# Designing a nanobody against an ArsR family transcriptional regulator

Target, an ArsR family transcriptional regulator: MFLFIKFMDIWDLLGCETRRRIIKIVINGPKYKTEIARILDIGQKAINEHLELLKKFGFLSEFVERQDRGRPRIYYTIPDEIKSIIEDMERMIKKLNRTRI

Starting nanobody, numbered sequentially along the chain: QVQLQESGGGLVQPGGSLRLSCTASESTSGISLWGWYRQISGKERELVARIPSRSSWTDYSDSVKGRFTITRDNTKNTVYLQMNSLKRGDTAVYYCNANYKVGGDYYDIWGQGTQVTVSS

All structures and binding effects here are computed rather than measured, and may be mistaken.

## The target's strand and the binder's CDR2

The first design makes the change Asn99Gln in the binder's CDR3, where asparagine rests against the target's Val64. Predicted binding is improved, and this design replaces the starting one as the reference. Gln99 touches both Phe63 and Val64 and hydrogen bonds to the Val64 backbone, while the binder's Tyr106 gains packing against Glu62. The extra methylene probably lets the amide reach the edge of the target's strand.

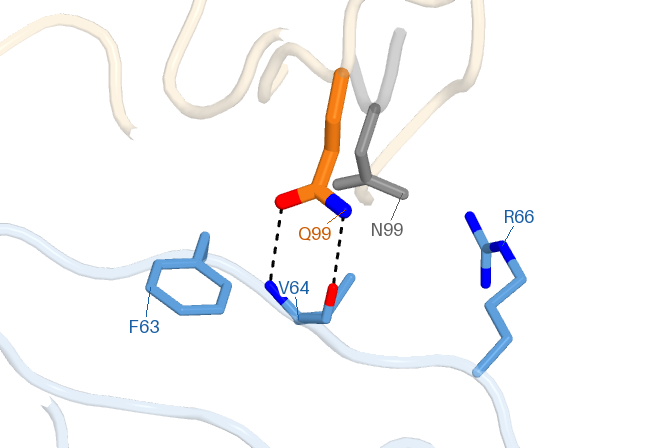
Asn99Gln near Phe63, Val64 and Arg66, with the old side chain in gray, the new one in orange and target residues in blue. Throughout, dashed lines are the polar contacts of just the one model drawn; only those that persist from model to model count as bonds in the text.

The second design combines Arg54Trp in CDR2 with Gln99Val. Arg54 lies against the target's Pro79 and shares a backbone hydrogen bond with Asp80, while Gln99 holds the strand. The pair is expected to reduce affinity greatly, and no reliable bound structure emerges. Valine cannot make glutamine's hydrogen bond, and tryptophan may be too bulky, but neither change can be singled out.

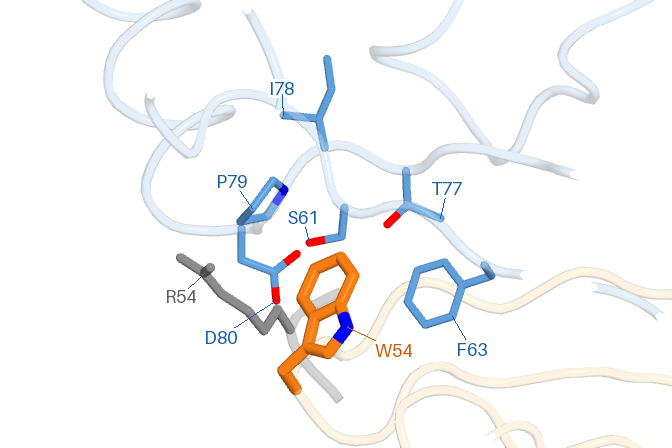
Arg54Trp near the target's Ser61, Phe63 and Thr77 to Asp80.

The third design tries Pro52Leu in CDR2, where proline touches the target's Phe63. Predicted binding is essentially unchanged, so the reference stays. Leu52 reaches Thr77 as well as Phe63, and the binder's Ser55 gains a hydrogen bond to Asp80. However, the binder's Ser32 leaves Phe63 and its framework Arg72 loses a salt bridge to Asp80, so gains and losses may cancel.

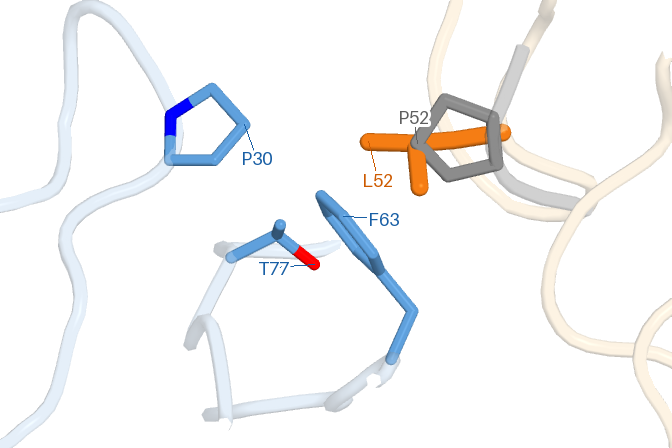
Pro52Leu near the target's Pro30, Phe63 and Thr77.

The fourth design pairs Pro52Leu with Ser32Leu in CDR1. Both old residues contact the target's Phe63. This combination comes out ahead in the prediction, and both leucines enter the reference. The contacts of Leu52 and Ser55 and the loss at Arg72 recur, but Leu32 now lies against both Glu62 and Phe63. Since Pro52Leu alone is neutral, the gain points to Ser32Leu, at least alongside Leu52, probably because the longer side chain covers more of the strand.

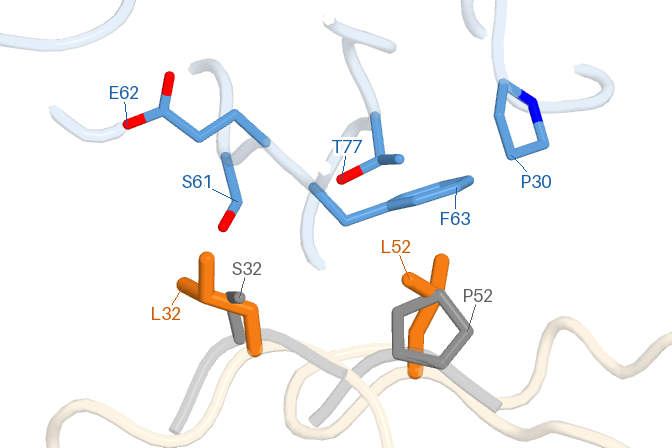
Ser32Leu and Pro52Leu near the target's Pro30, Glu62, Phe63 and Thr77.

The fifth design introduces Ser55Pro at the CDR2 serine that hydrogen bonds to the target's Asp80. Predicted binding is sharply reduced, and the binder cannot be placed with confidence. Proline has no hydrogen bond donor and restricts the backbone, so it may both remove this bond and distort the loop facing Asp80.

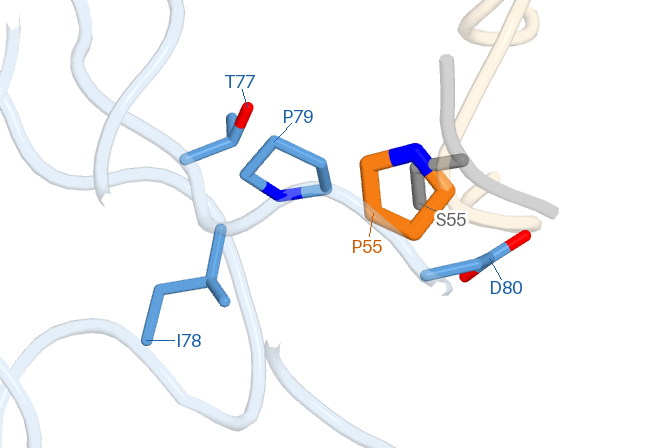
Ser55Pro near the target's Thr77, Ile78, Pro79 and Asp80.

## The acidic residues Glu62, Glu65 and Asp80

The sixth design makes two CDR2 changes, Arg50Lys and Ser56Asn. Arg50 forms a salt bridge with the target's Glu65, and Ser56 bonds to Asp80 through both backbone and side chain. The design falls behind the reference in the prediction. Lys50 preserves the salt bridge, but Asn56 keeps only the backbone bond. The missing hydroxyl bond is a plausible cause, although lysine may also be a poorer partner for Glu65.

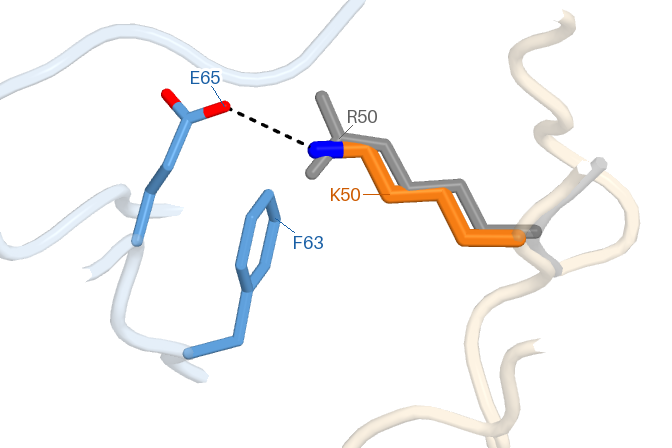
Arg50Lys near the target's Phe63 and Glu65.

In the seventh design, Leu32Ile accompanies Arg50His. The leucine spans the target's Glu62 and Phe63, and the arginine pairs with Glu65. A large drop in affinity is expected. Ile32 touches only Phe63, His50 makes no stable contact, and the binder's Tyr106 loses its backbone hydrogen bond to Arg66. Histidine, short and mostly uncharged, seems ill suited to pairing with Glu65, though both changes may contribute.

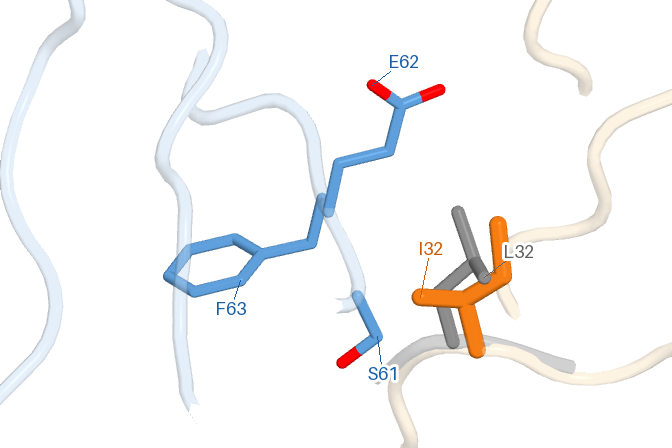
Leu32Ile near the target's Ser61, Glu62 and Phe63.

The eighth design makes Leu32Ile alone, again replacing the leucine that lies on the target's Glu62 and Phe63. Predicted binding is reduced, though less than with the pair, which suggests that Arg50His carries its own cost. Ile32 again keeps Phe63 and loses Glu62. Isoleucine branches closer to the backbone than leucine, which may keep it from reaching the glutamate.

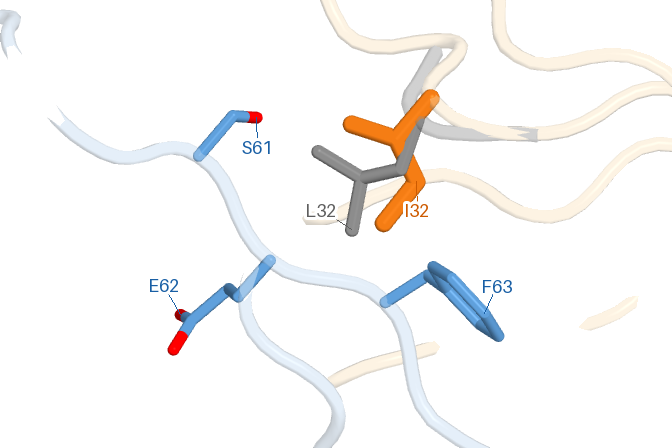
Leu32Ile as a single change, with the target's Ser61, Glu62 and Phe63.

The ninth design joins Ser56Ile to Tyr106Ser in CDR3. Ser56 bonds to the target's Asp80. Tyr106 hydrogen bonds to Glu62, packs against Glu62 and Val64, and bonds through its backbone to Arg66. The design comes out far behind in the prediction. Both positions keep only their backbone hydrogen bonds, which suggests that the side chains matter, without showing which matters more.

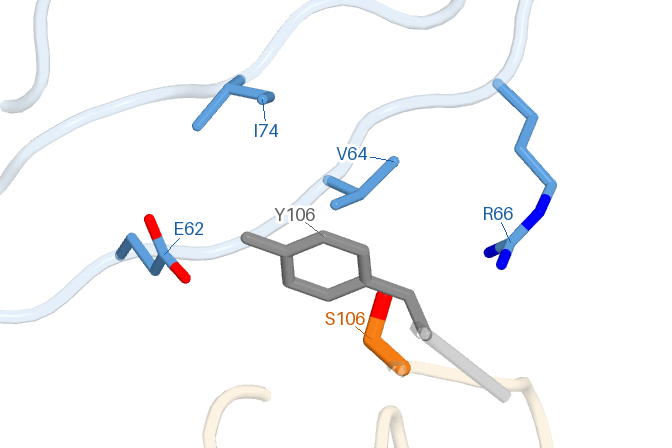
Tyr106Ser near the target's Glu62, Val64, Arg66 and Ile74.

The tenth design changes only the tyrosine that links the target's Glu62, Val64 and Arg66, with Tyr106Gln. This is expected to reduce affinity substantially. Gln106 retains just the Val64 contact, and the binder's Leu32 and Gln99 both lose touch with Phe63. A flexible polar side chain apparently cannot stand in for the ring, and it may shift how the binder sits along the strand.

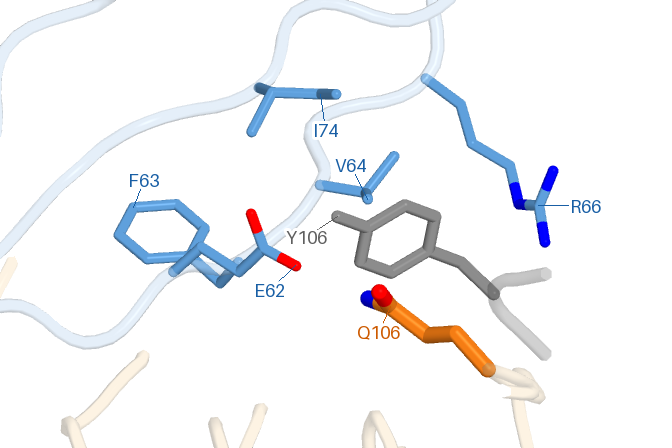
Tyr106Gln near the target's Glu62 to Val64, Arg66 and Ile74.

## The Phe63 and Thr77 surface, and Arg66

The eleventh design tests Leu52Ile, where the binder's leucine lies across the target's Phe63 and Thr77. Predicted binding is reduced. Ile52 touches the same two residues, so the contacts do not explain the result. Branching next to the backbone may suit this loop less well.

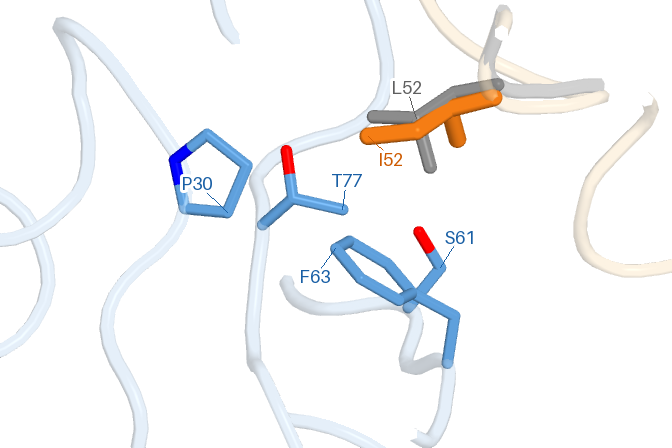
Leu52Ile near the target's Pro30, Ser61, Phe63 and Thr77.

The twelfth design combines Leu52Val with Tyr107Ser in CDR3. Leu52 covers the target's Phe63 and Thr77, whereas Tyr107 only grazes Arg66. The prediction puts this design behind the reference. Val52 no longer reaches Thr77, the binder's Ser55 loses its bond to Asp80, and Ser107 stays marginal. The visible losses lie in CDR2, but an effect of Tyr107Ser cannot be excluded.

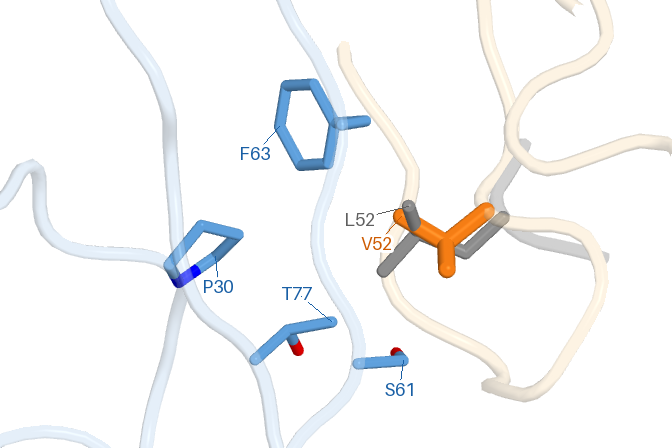
Leu52Val near the target's Pro30, Ser61, Phe63 and Thr77.

The thirteenth design makes Arg50Val and, in CDR3, Asp108Glu. In the reference these residues form salt bridges with the target's Glu65 and Arg66, respectively. Predicted binding is greatly reduced, with no dependable model of the complex. Valine cannot pair with Glu65, a likely cost given the histidine design, but the longer glutamate may also fit poorly.

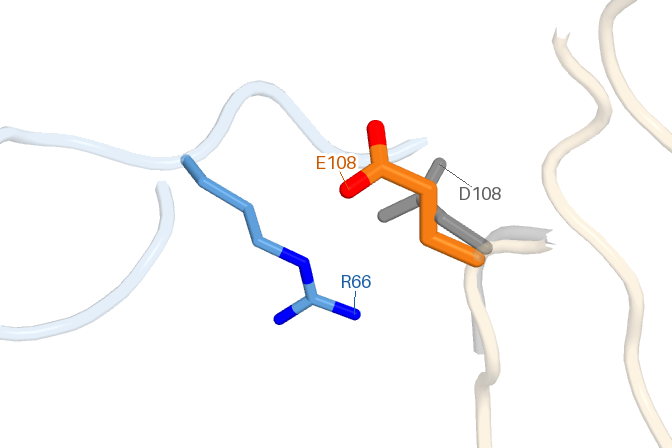
Asp108Glu beside the target's Arg66, with the variant laid onto the reference's pose.

The fourteenth design carries only Asp108Gln, replacing the partner of the target's Arg66. The change is expected to reduce affinity. Gln108 finds no lasting contact, and the binder's Tyr106 loses its backbone bond to Arg66. The aspartate's charge may therefore both attract the arginine and position it for that second interaction.

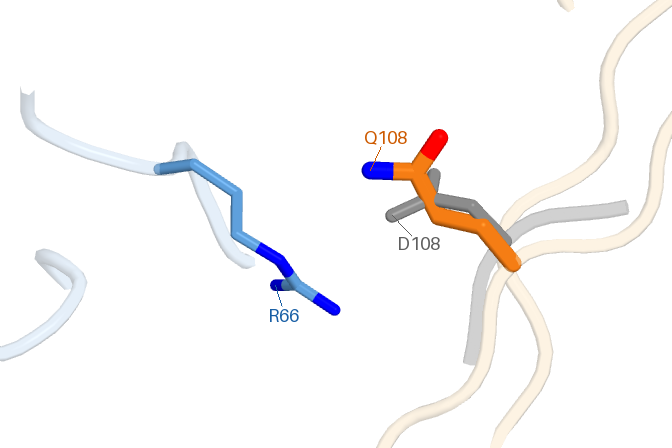
Asp108Gln beside the target's Arg66.

The fifteenth design brings together Leu52Ser and Trp57Met in CDR2. The leucine sits on the target's Phe63 and Thr77, and the tryptophan on Pro30. It comes out well behind in the prediction, and its binding position is uncertain. Both changes shrink nonpolar side chains on neighboring patches, so lost packing is a reasonable guess, though their effects cannot be separated.

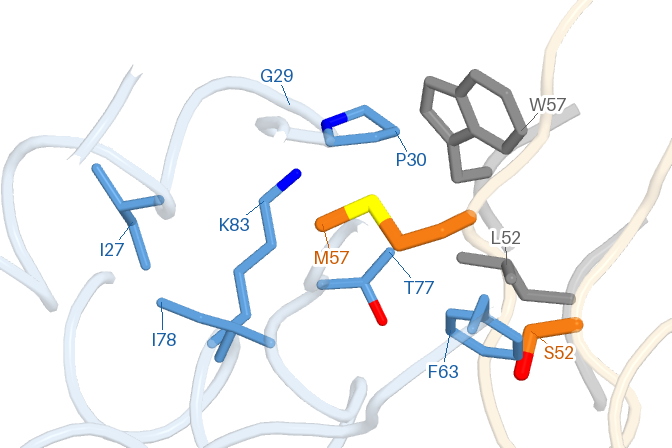
Trp57Met and Leu52Ser near the target's Gly29, Pro30, Phe63 and Thr77.

The sixteenth design pairs Arg50Lys, at the salt bridge to the target's Glu65, with Leu52Asn, at the contact with Phe63 and Thr77. Predicted binding is strongly reduced. Lys50 keeps the bridge, but Asn52 only brushes Ser61, Phe63 and Thr77, and the binder's Ser55 loses Asp80. New packing of the binder's Arg54 on Ser61 and Trp57 on Phe63 does not compensate. A polar amide probably suits this surface poorly, although lysine may share the cost.

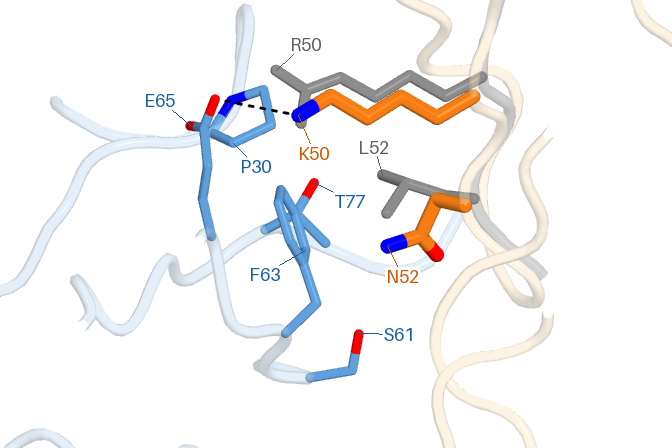
Leu52Asn and Arg50Lys near the target's Ser61, Phe63, Glu65 and Thr77.

## The two sides of Glu62

The seventeenth design makes Tyr106Ala, removing the ring that contacts the target's Glu62 and Val64. Affinity is expected to fall, though less than with glutamine. Ala106 loses Glu62 but keeps the Val64 contact and the backbone bond to Arg66. Alanine may simply leave a gap, whereas glutamine also unsettles neighboring contacts.

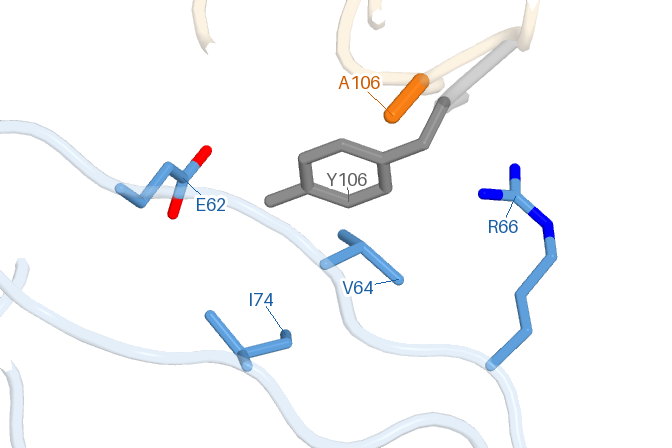
Tyr106Ala near the target's Glu62, Val64, Arg66 and Ile74.

The eighteenth design tries Leu32Lys, where leucine rests on the target's Glu62 and Phe63. Predicted binding is about the same, and the reference is retained. Lys32 trades that packing for a salt bridge with Glu62. Leucine and lysine both engage the glutamate, while serine and isoleucine do not, so reaching it may matter more than the type of contact.

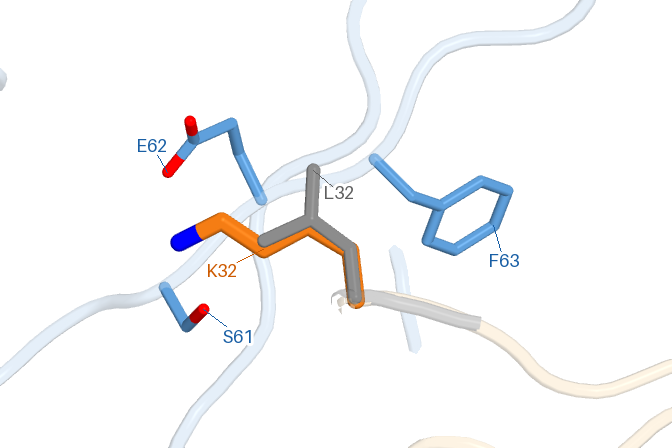
Leu32Lys near the target's Ser61, Glu62 and Phe63.

## The complete interface

The best design overall is the fourth, carrying Ser32Leu, Pro52Leu and Asn99Gln. It comes out far ahead of the starting nanobody in the prediction, with moderate confidence in the modelled interface.

Its sequence is: QVQLQESGGGLVQPGGSLRLSCTASESTSGILLWGWYRQISGKERELVARILSRSSWTDYSDSVKGRFTITRDNTKNTVYLQMNSLKRGDTAVYYCNAQYKVGGDYYDIWGQGTQVTVSS

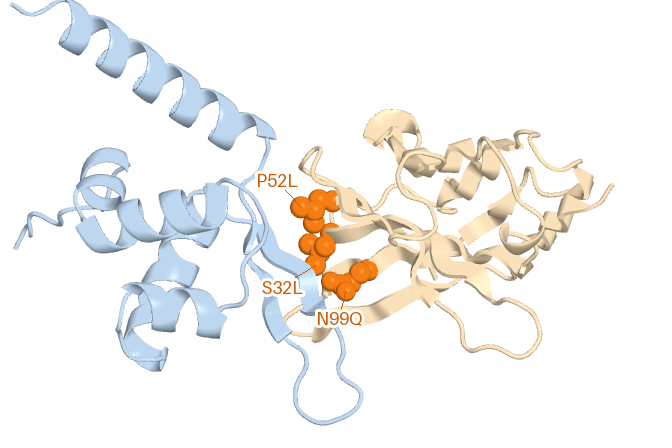
The final complex, with the target in pale blue, the binder in pale orange and side chains that differ from the start as orange spheres.

## What the target wants from a binder

The predictions favor a binder that covers the target's strand from Glu62 to Glu65. Binder residues Leu32, Leu33, Leu52 and Gln99 surround Phe63, with Gln99 also bonding to the Val64 backbone, and Tyr106 links Glu62, Val64 and Arg66. Position 32 favors a side chain that reaches Glu62, either leucine or lysine. Position 52 favors leucine, although proline does as well alongside Ser32.

Around this core, the predictions favor complementary charges, with the binder's Arg50 facing Glu65 and Asp108 facing Arg66, and small hydrogen bond donors, Ser55 and Ser56, facing Asp80. The binder's Arg54 against Pro79, Asp80 and Glu81, and its Trp57 against Pro30, extend the interface. Positions 50, 54, 56 and 57 are changed only in pairs, so their preferences are less certain.

The predictions argue against isoleucine at binder positions 32 and 52, proline at 55, loss of the tyrosine at 106 and a neutral amide at 108. More tentatively, they disfavor small or polar replacements for Leu52 and removal of the positive charge at 50.